The target is a protease complex subunit PrcB family protein from Piscinibacter.

Target sequence: MTRNPFLILSLAATLGACQAQAPAPATSSDPATLPFQVLHLGTQCGADSASVDRIADAAGLRQAIAGRTVGATPTVPAADFDRSLVLRLSMGQQPNPGHRLGVTGVRLQGASRRLIIDTVWATPEPGRMYATVITQPCVIVAVPRGDYGGVAVLDAQGRERMGAALTLR

Starting binder sequence: MKFKGDRVKILLVPPDDENGKLKKPVEMDIKRKKTKDGVTFKMDMKYDPDVPVEDVRENYDMIVEILRELYPGQKIQ

Every structure and binding outcome here is a computed prediction, with no experiment behind it.

What does L70Y do in the binder's helix? Predicted binding is essentially unchanged. Leu70 rests against target Gln44 and Arg68. Tyrosine adds a hydrogen bond to Gln44 but loses Arg68, possibly an even trade, while the backbone hydrogen bond to target Val70 survives. The starting design remains the incumbent, the best so far.

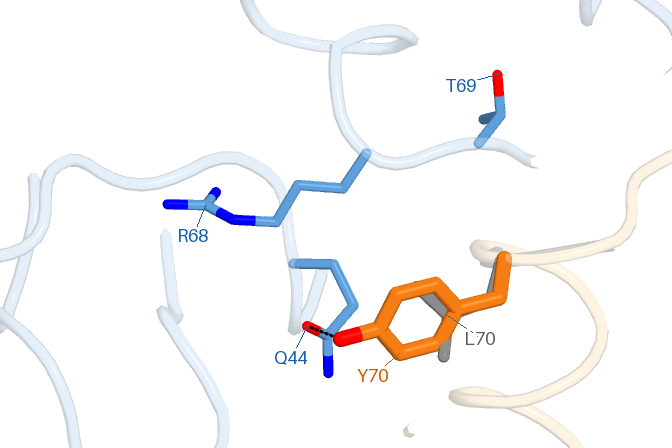
L70Y near target Gln44, Arg68 and Thr69, with the old side chain gray, the new one orange and target residues blue. Here and below, any dashes link polar atoms that lie close in one sampled model; the discussion ignores those that don't recur across predictions.

How does a mutant with L11Y in the first strand and E69D in the helix fare? The calculation has no real preference, so the incumbent stays. Position 11 bonds to target Thr132 through its backbone, which tyrosine does equally well. Glu69 lies against target Gly42, Thr43 and Gln44, hydrogen-bonding to the latter two. The shorter Asp69 gives up Gly42 and the Gln44 bond but keeps its bonds to Thr43, which may be enough.

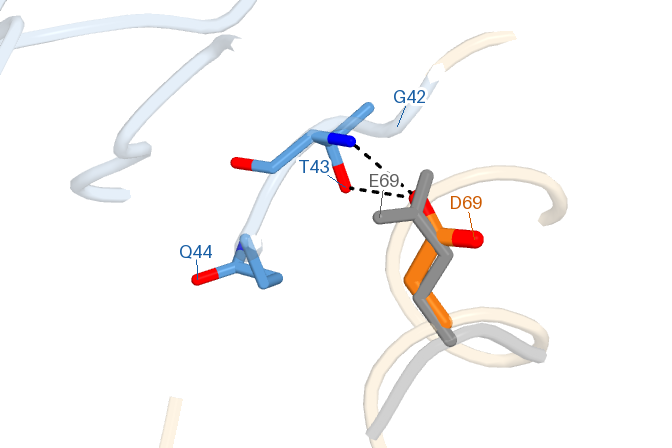
E69D beside target Gly42, Thr43 and Gln44.

Does D16N, which removes a negative charge from a binder loop, matter? This mutant is predicted to bind about as well as the incumbent and is set aside. Neither aspartate nor asparagine makes a lasting target contact here.

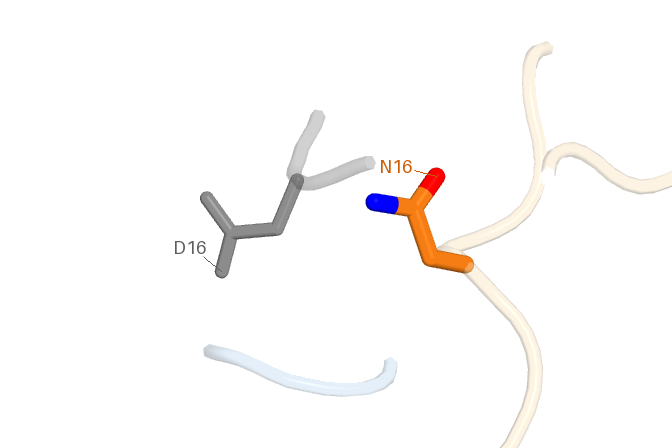
D16N, with the old binder overlaid on the new pose and no target residue near enough to show.

What about reversing a loop charge with K23D? Again predicted binding holds level, and Lys23 stays. In this design, position 23 has no persistent contact with the target, whichever charge it carries.

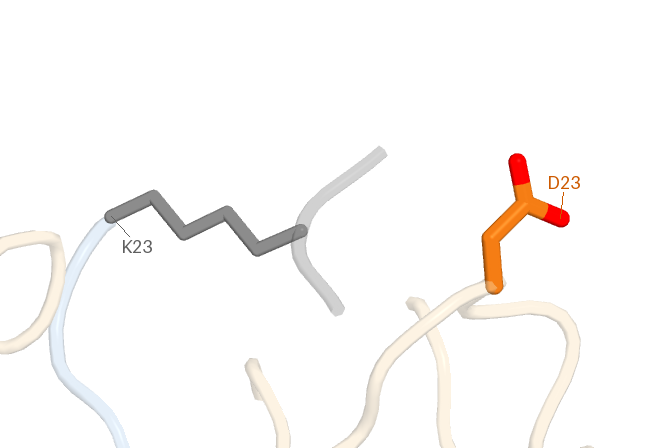
K23D, with the old binder overlaid on the new pose and no target residue within drawing range.

How do D55E and E58M together affect the helix? The mutant ties with the incumbent in silico and is not kept. Glu55 reproduces Asp55's salt bridge to target Arg128 and its hydrogen bond to the Met129 backbone. Met58 replaces Glu58's salt bridge to Arg128 with packing against Arg128 and Tyr130, while binder Leu12 loses touch with Met129. That packing may offset the lost charge pair.

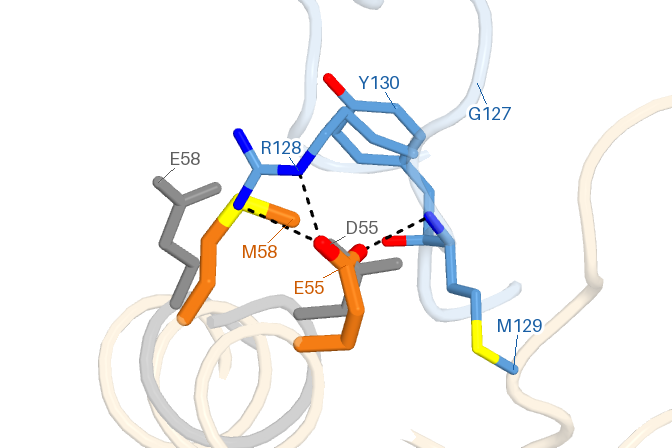
D55E and E58M beside target Gly127, Arg128, Met129 and Tyr130.

What comes of L11F in the first strand with V26I in the second? No clear change in binding is predicted, and the incumbent stands. Phe11 preserves the backbone bonds to target Thr132. Isoleucine's extra carbon turns Val26's glancing contact with target Met129 into proper packing, without apparent benefit to the mutant.

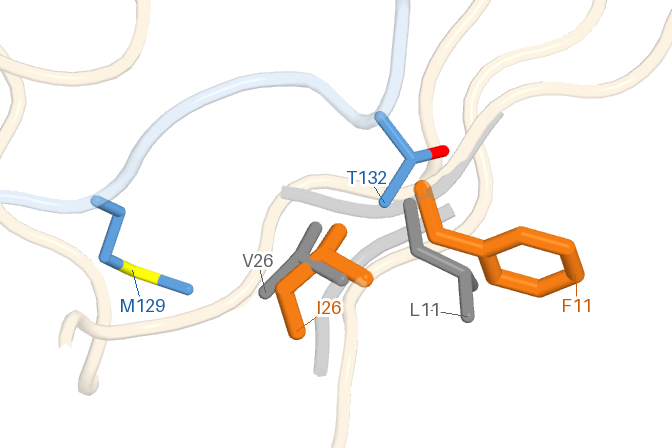
L11F and V26I with target Met129 and Thr132.

What happens when L12A in the first strand accompanies E69R? This mutant is expected to be a much weaker binder and is dropped. Leu12 covers target Met129, Tyr130 and Ala131; alanine no longer reaches Ala131, though binder Met28 now does. Binder Asp55 also loses its bond to the Met129 backbone. Arg69 still touches target Gln44 and bonds to the Leu41 backbone, but the bonds to Thr43 and Gln44 are gone. Arginine's side chain donates hydrogen bonds, so it is a poor substitute for a carboxylate that accepts them. Either mutation, or both, could be responsible.

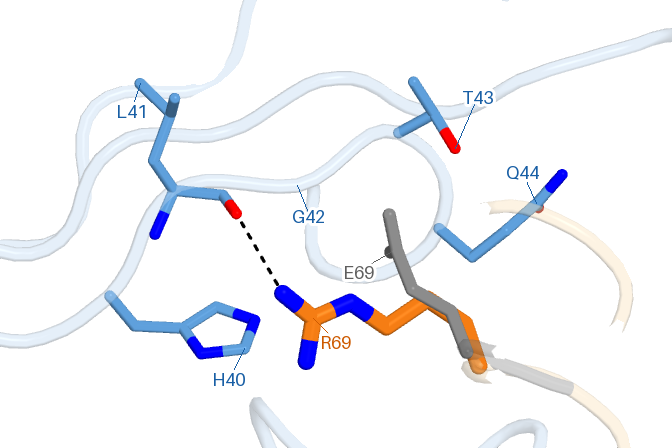
E69R beside the target stretch from His40 to Gln44.

And the strand neighbors L11K and L12M? Predicted binding is about the same, so neither is carried forward. Lys11 keeps the backbone bonds to target Thr132, and Met12, a hydrophobic residue near leucine in size, covers Met129, Tyr130 and Ala131 just as Leu12 does.

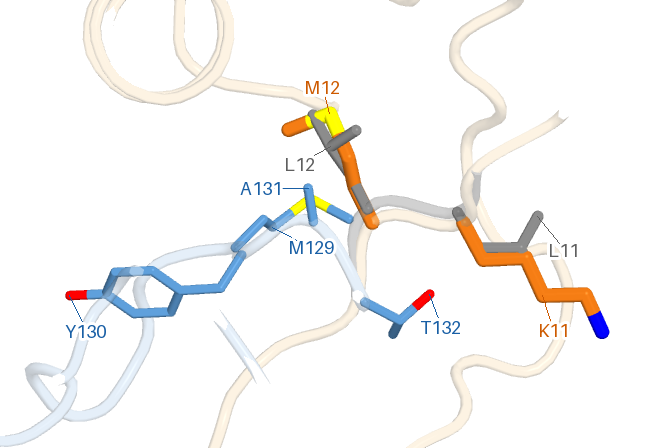
L11K and L12M along target Met129, Tyr130, Ala131 and Thr132.

Where does L11D paired with E69K lead? The calculation strongly disfavors it, leaving the incumbent in place. Asp11 maintains the bonds to target Thr132. Lys69, however, retains only packing against target Gln44, with none of glutamate's hydrogen bonds, and binder Glu65 slips off Thr43. Position 69 is the likelier cause, although an acid at position 11 is not tested alone.

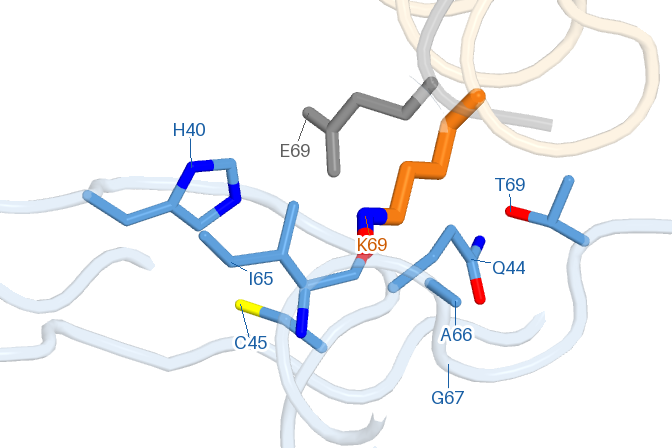
E69K among target residues including His40, Gln44, Cys45 and Thr69.

Does the loop charge reversal E18K make a difference? The mutant performs much like the incumbent in silico and is passed over. Neither Glu18 nor Lys18 settles against the target, which probably explains the indifference.

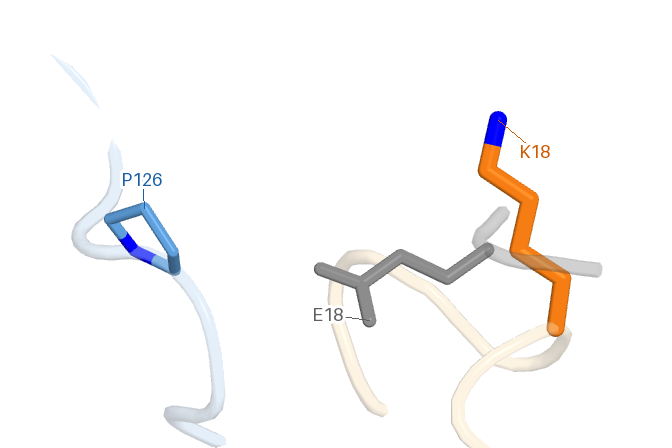
E18K with target Pro126.

What does P15Y do in the first strand? The mutant is predicted to bind better and becomes the incumbent. Tyr15 lies against target Pro124 and Tyr130, as Pro15 does, but adds backbone-to-backbone hydrogen bonds with Gly127 and Arg128. Proline has no backbone NH to donate and restricts the chain's shape, so replacing it plausibly lets the strand pair further along the target. The gain may therefore owe more to the backbone than to the aromatic ring, and it comes despite binder Leu12 losing contact with Met129.

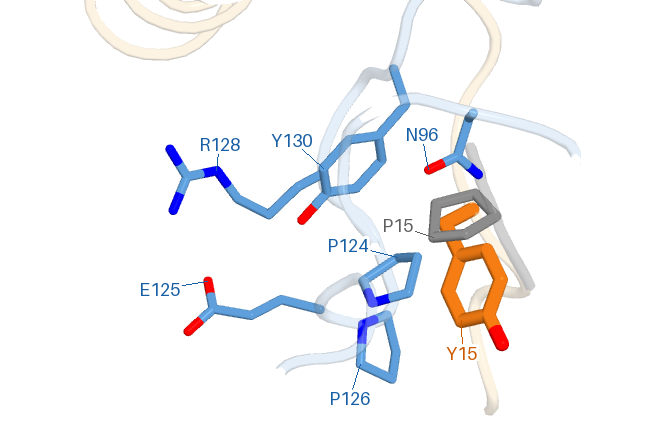
P15Y near target Pro124, Glu125, Pro126, Arg128 and Tyr130.

With Tyr15 in place, how do L12I and the loop mutation V51T fare? Together they outperform the incumbent in silico, and both are carried forward. Ile12 regains target Met129 while holding Tyr130 and Ala131. Thr51 only grazes Met129, where Val51 sits against it, and packing is lost between binder Val13 and target Thr132 and between binder Asp55 and target Arg128. Isoleucine's branched side chain suits strands and may fit better here, but the contact changes are mixed and neither mutation can be credited alone.

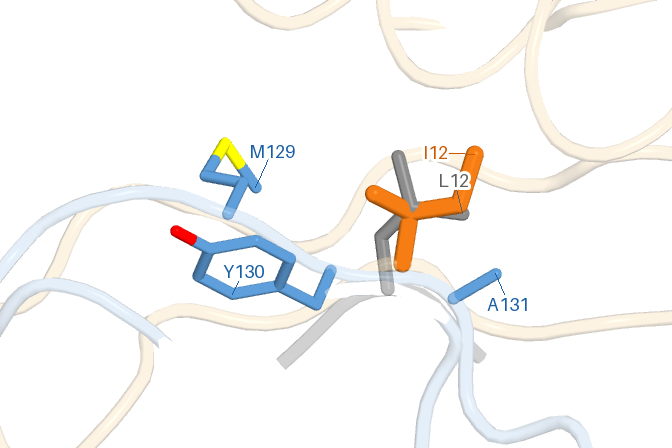
L12I against target Met129, Tyr130 and Ala131.

What if E69I puts a hydrophobic side chain in the helix? Predicted binding is far weaker, and Glu69 is retained. The mutant's placement on the target is too uncertain to read new contacts from it. Isoleucine's side chain cannot make glutamate's hydrogen bonds to target Thr43 and Gln44. As the only mutation, it shows that position 69 matters in the calculation. Together with the aspartate, arginine and lysine mutants, it suggests that this target loop wants a hydrogen-bond acceptor.

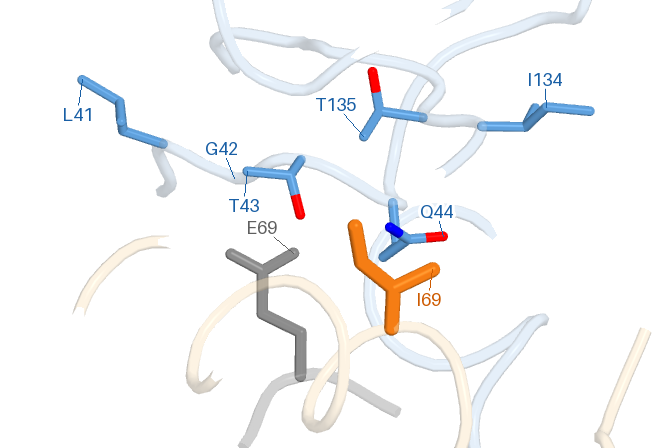
E69I overlaid on the earlier design's pose, with target Leu41 to Gln44, Ile134 and Thr135.

How about I66T in the helix with P72M in the loop beyond it? The calculation rates the mutant on a par with the incumbent, which stays. Ile66 sits against target Pro97 and Val133, whereas the smaller, polar threonine merely brushes Thr43, Gln44 and Val133. Met72 keeps proline's contacts with target Thr69 and Pro74 and also reaches target Ile65. Elsewhere, binder Gln74 bonds to the target Val70 backbone, while binder Glu65 leaves Thr43. Gains and losses may cancel.

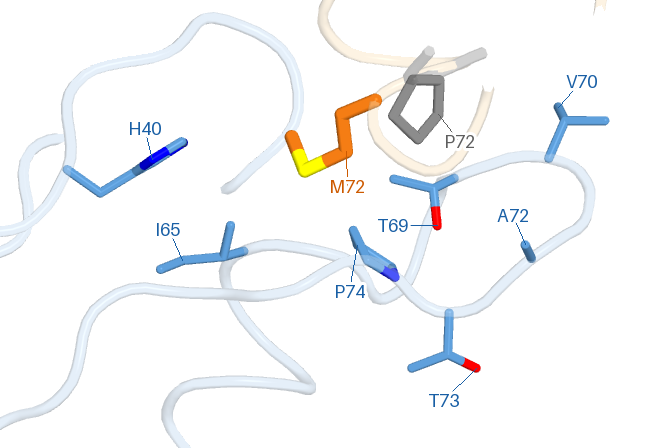
P72M near target Ile65, Thr69, Val70 and Pro74.

What follows from the loop mutations D16G and Q74S? This mutant is expected to be a stronger binder and takes over as the incumbent. Asp16 only skims target Pro126 and Gly127, and Gly16, Gln74 and Ser74 have no lasting target contacts. New packing appears elsewhere: binder Val13 on target Thr132, binder Ile63 on target Val133, and binder Pro72 on target Ala72. Glycine's flexibility might help neighboring Tyr15 settle, but the mutated residues' own contacts do not explain the gain, and their effects cannot be separated.

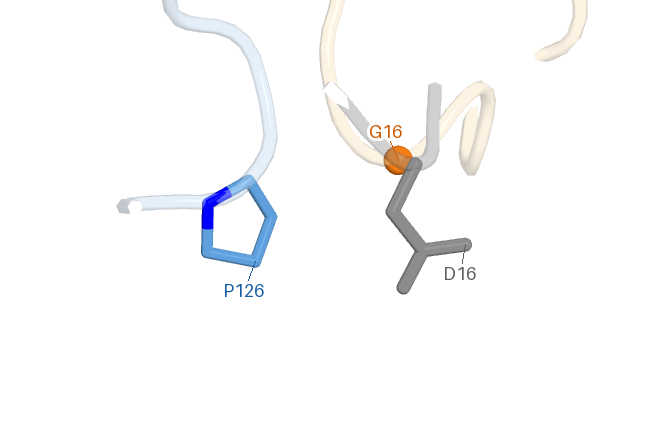
D16G with target Pro126.

The best design overall carries L12I, P15Y, D16G, V51T and Q74S. It is predicted to bind far better than the starting design, with a confidently modelled interface.

Final binder sequence: MKFKGDRVKILIVPYGDENGKLKKPVEMDIKRKKTKDGVTFKMDMKYDPDTPVEDVRENYDMIVEILRELYPGSKIQ

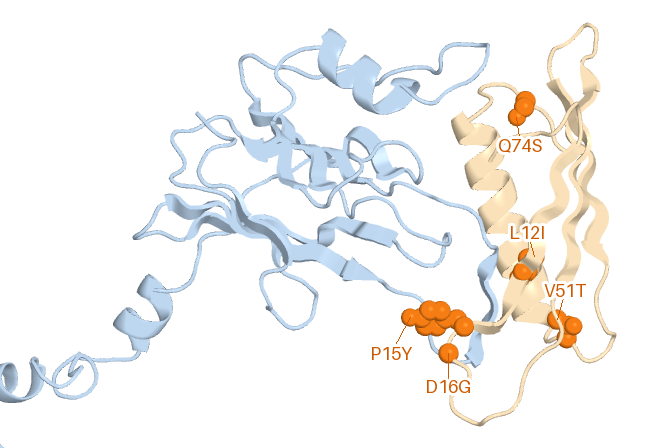
The whole final complex, with the target pale blue, the binder pale orange and side chains that differ from the start as orange spheres.

The predictions favor a binder strand that pairs with the target from Gly127 to Thr132, through the backbones of binder positions 11, 13 and 15. Position 11 accepts varied side chains, while position 15 does better with tyrosine than proline, probably because its backbone is freed. Position 12 suits a sizeable hydrophobic residue over target Met129, Tyr130 and Ala131, with isoleucine in the best design. Glycine at 16 and serine at 74 are favored as a pair. Binder Lys23 and Val26 also meet target Met129 in the final model, so the earlier indifference to K23D may no longer hold.

Along the binder's helix, the favored design has an acid at 55 facing target Arg128, with either glutamate or methionine tolerated at 58. Binder Asn59 bonds to the target backbone at Met129 and Ala131, and hydrophobic Met62, Ile63 and Ile66 cover target Pro97, Ala131 and Val133, though of these only position 66 is varied. Binder residues 70 to 72 meet the target loop around Val70. The clearest preference is at binder position 69, where the predictions favor glutamate or aspartate, able to hydrogen-bond to target Thr43. Avoid isoleucine there, and probably lysine and arginine too, and be wary of shrinking position 12 to alanine.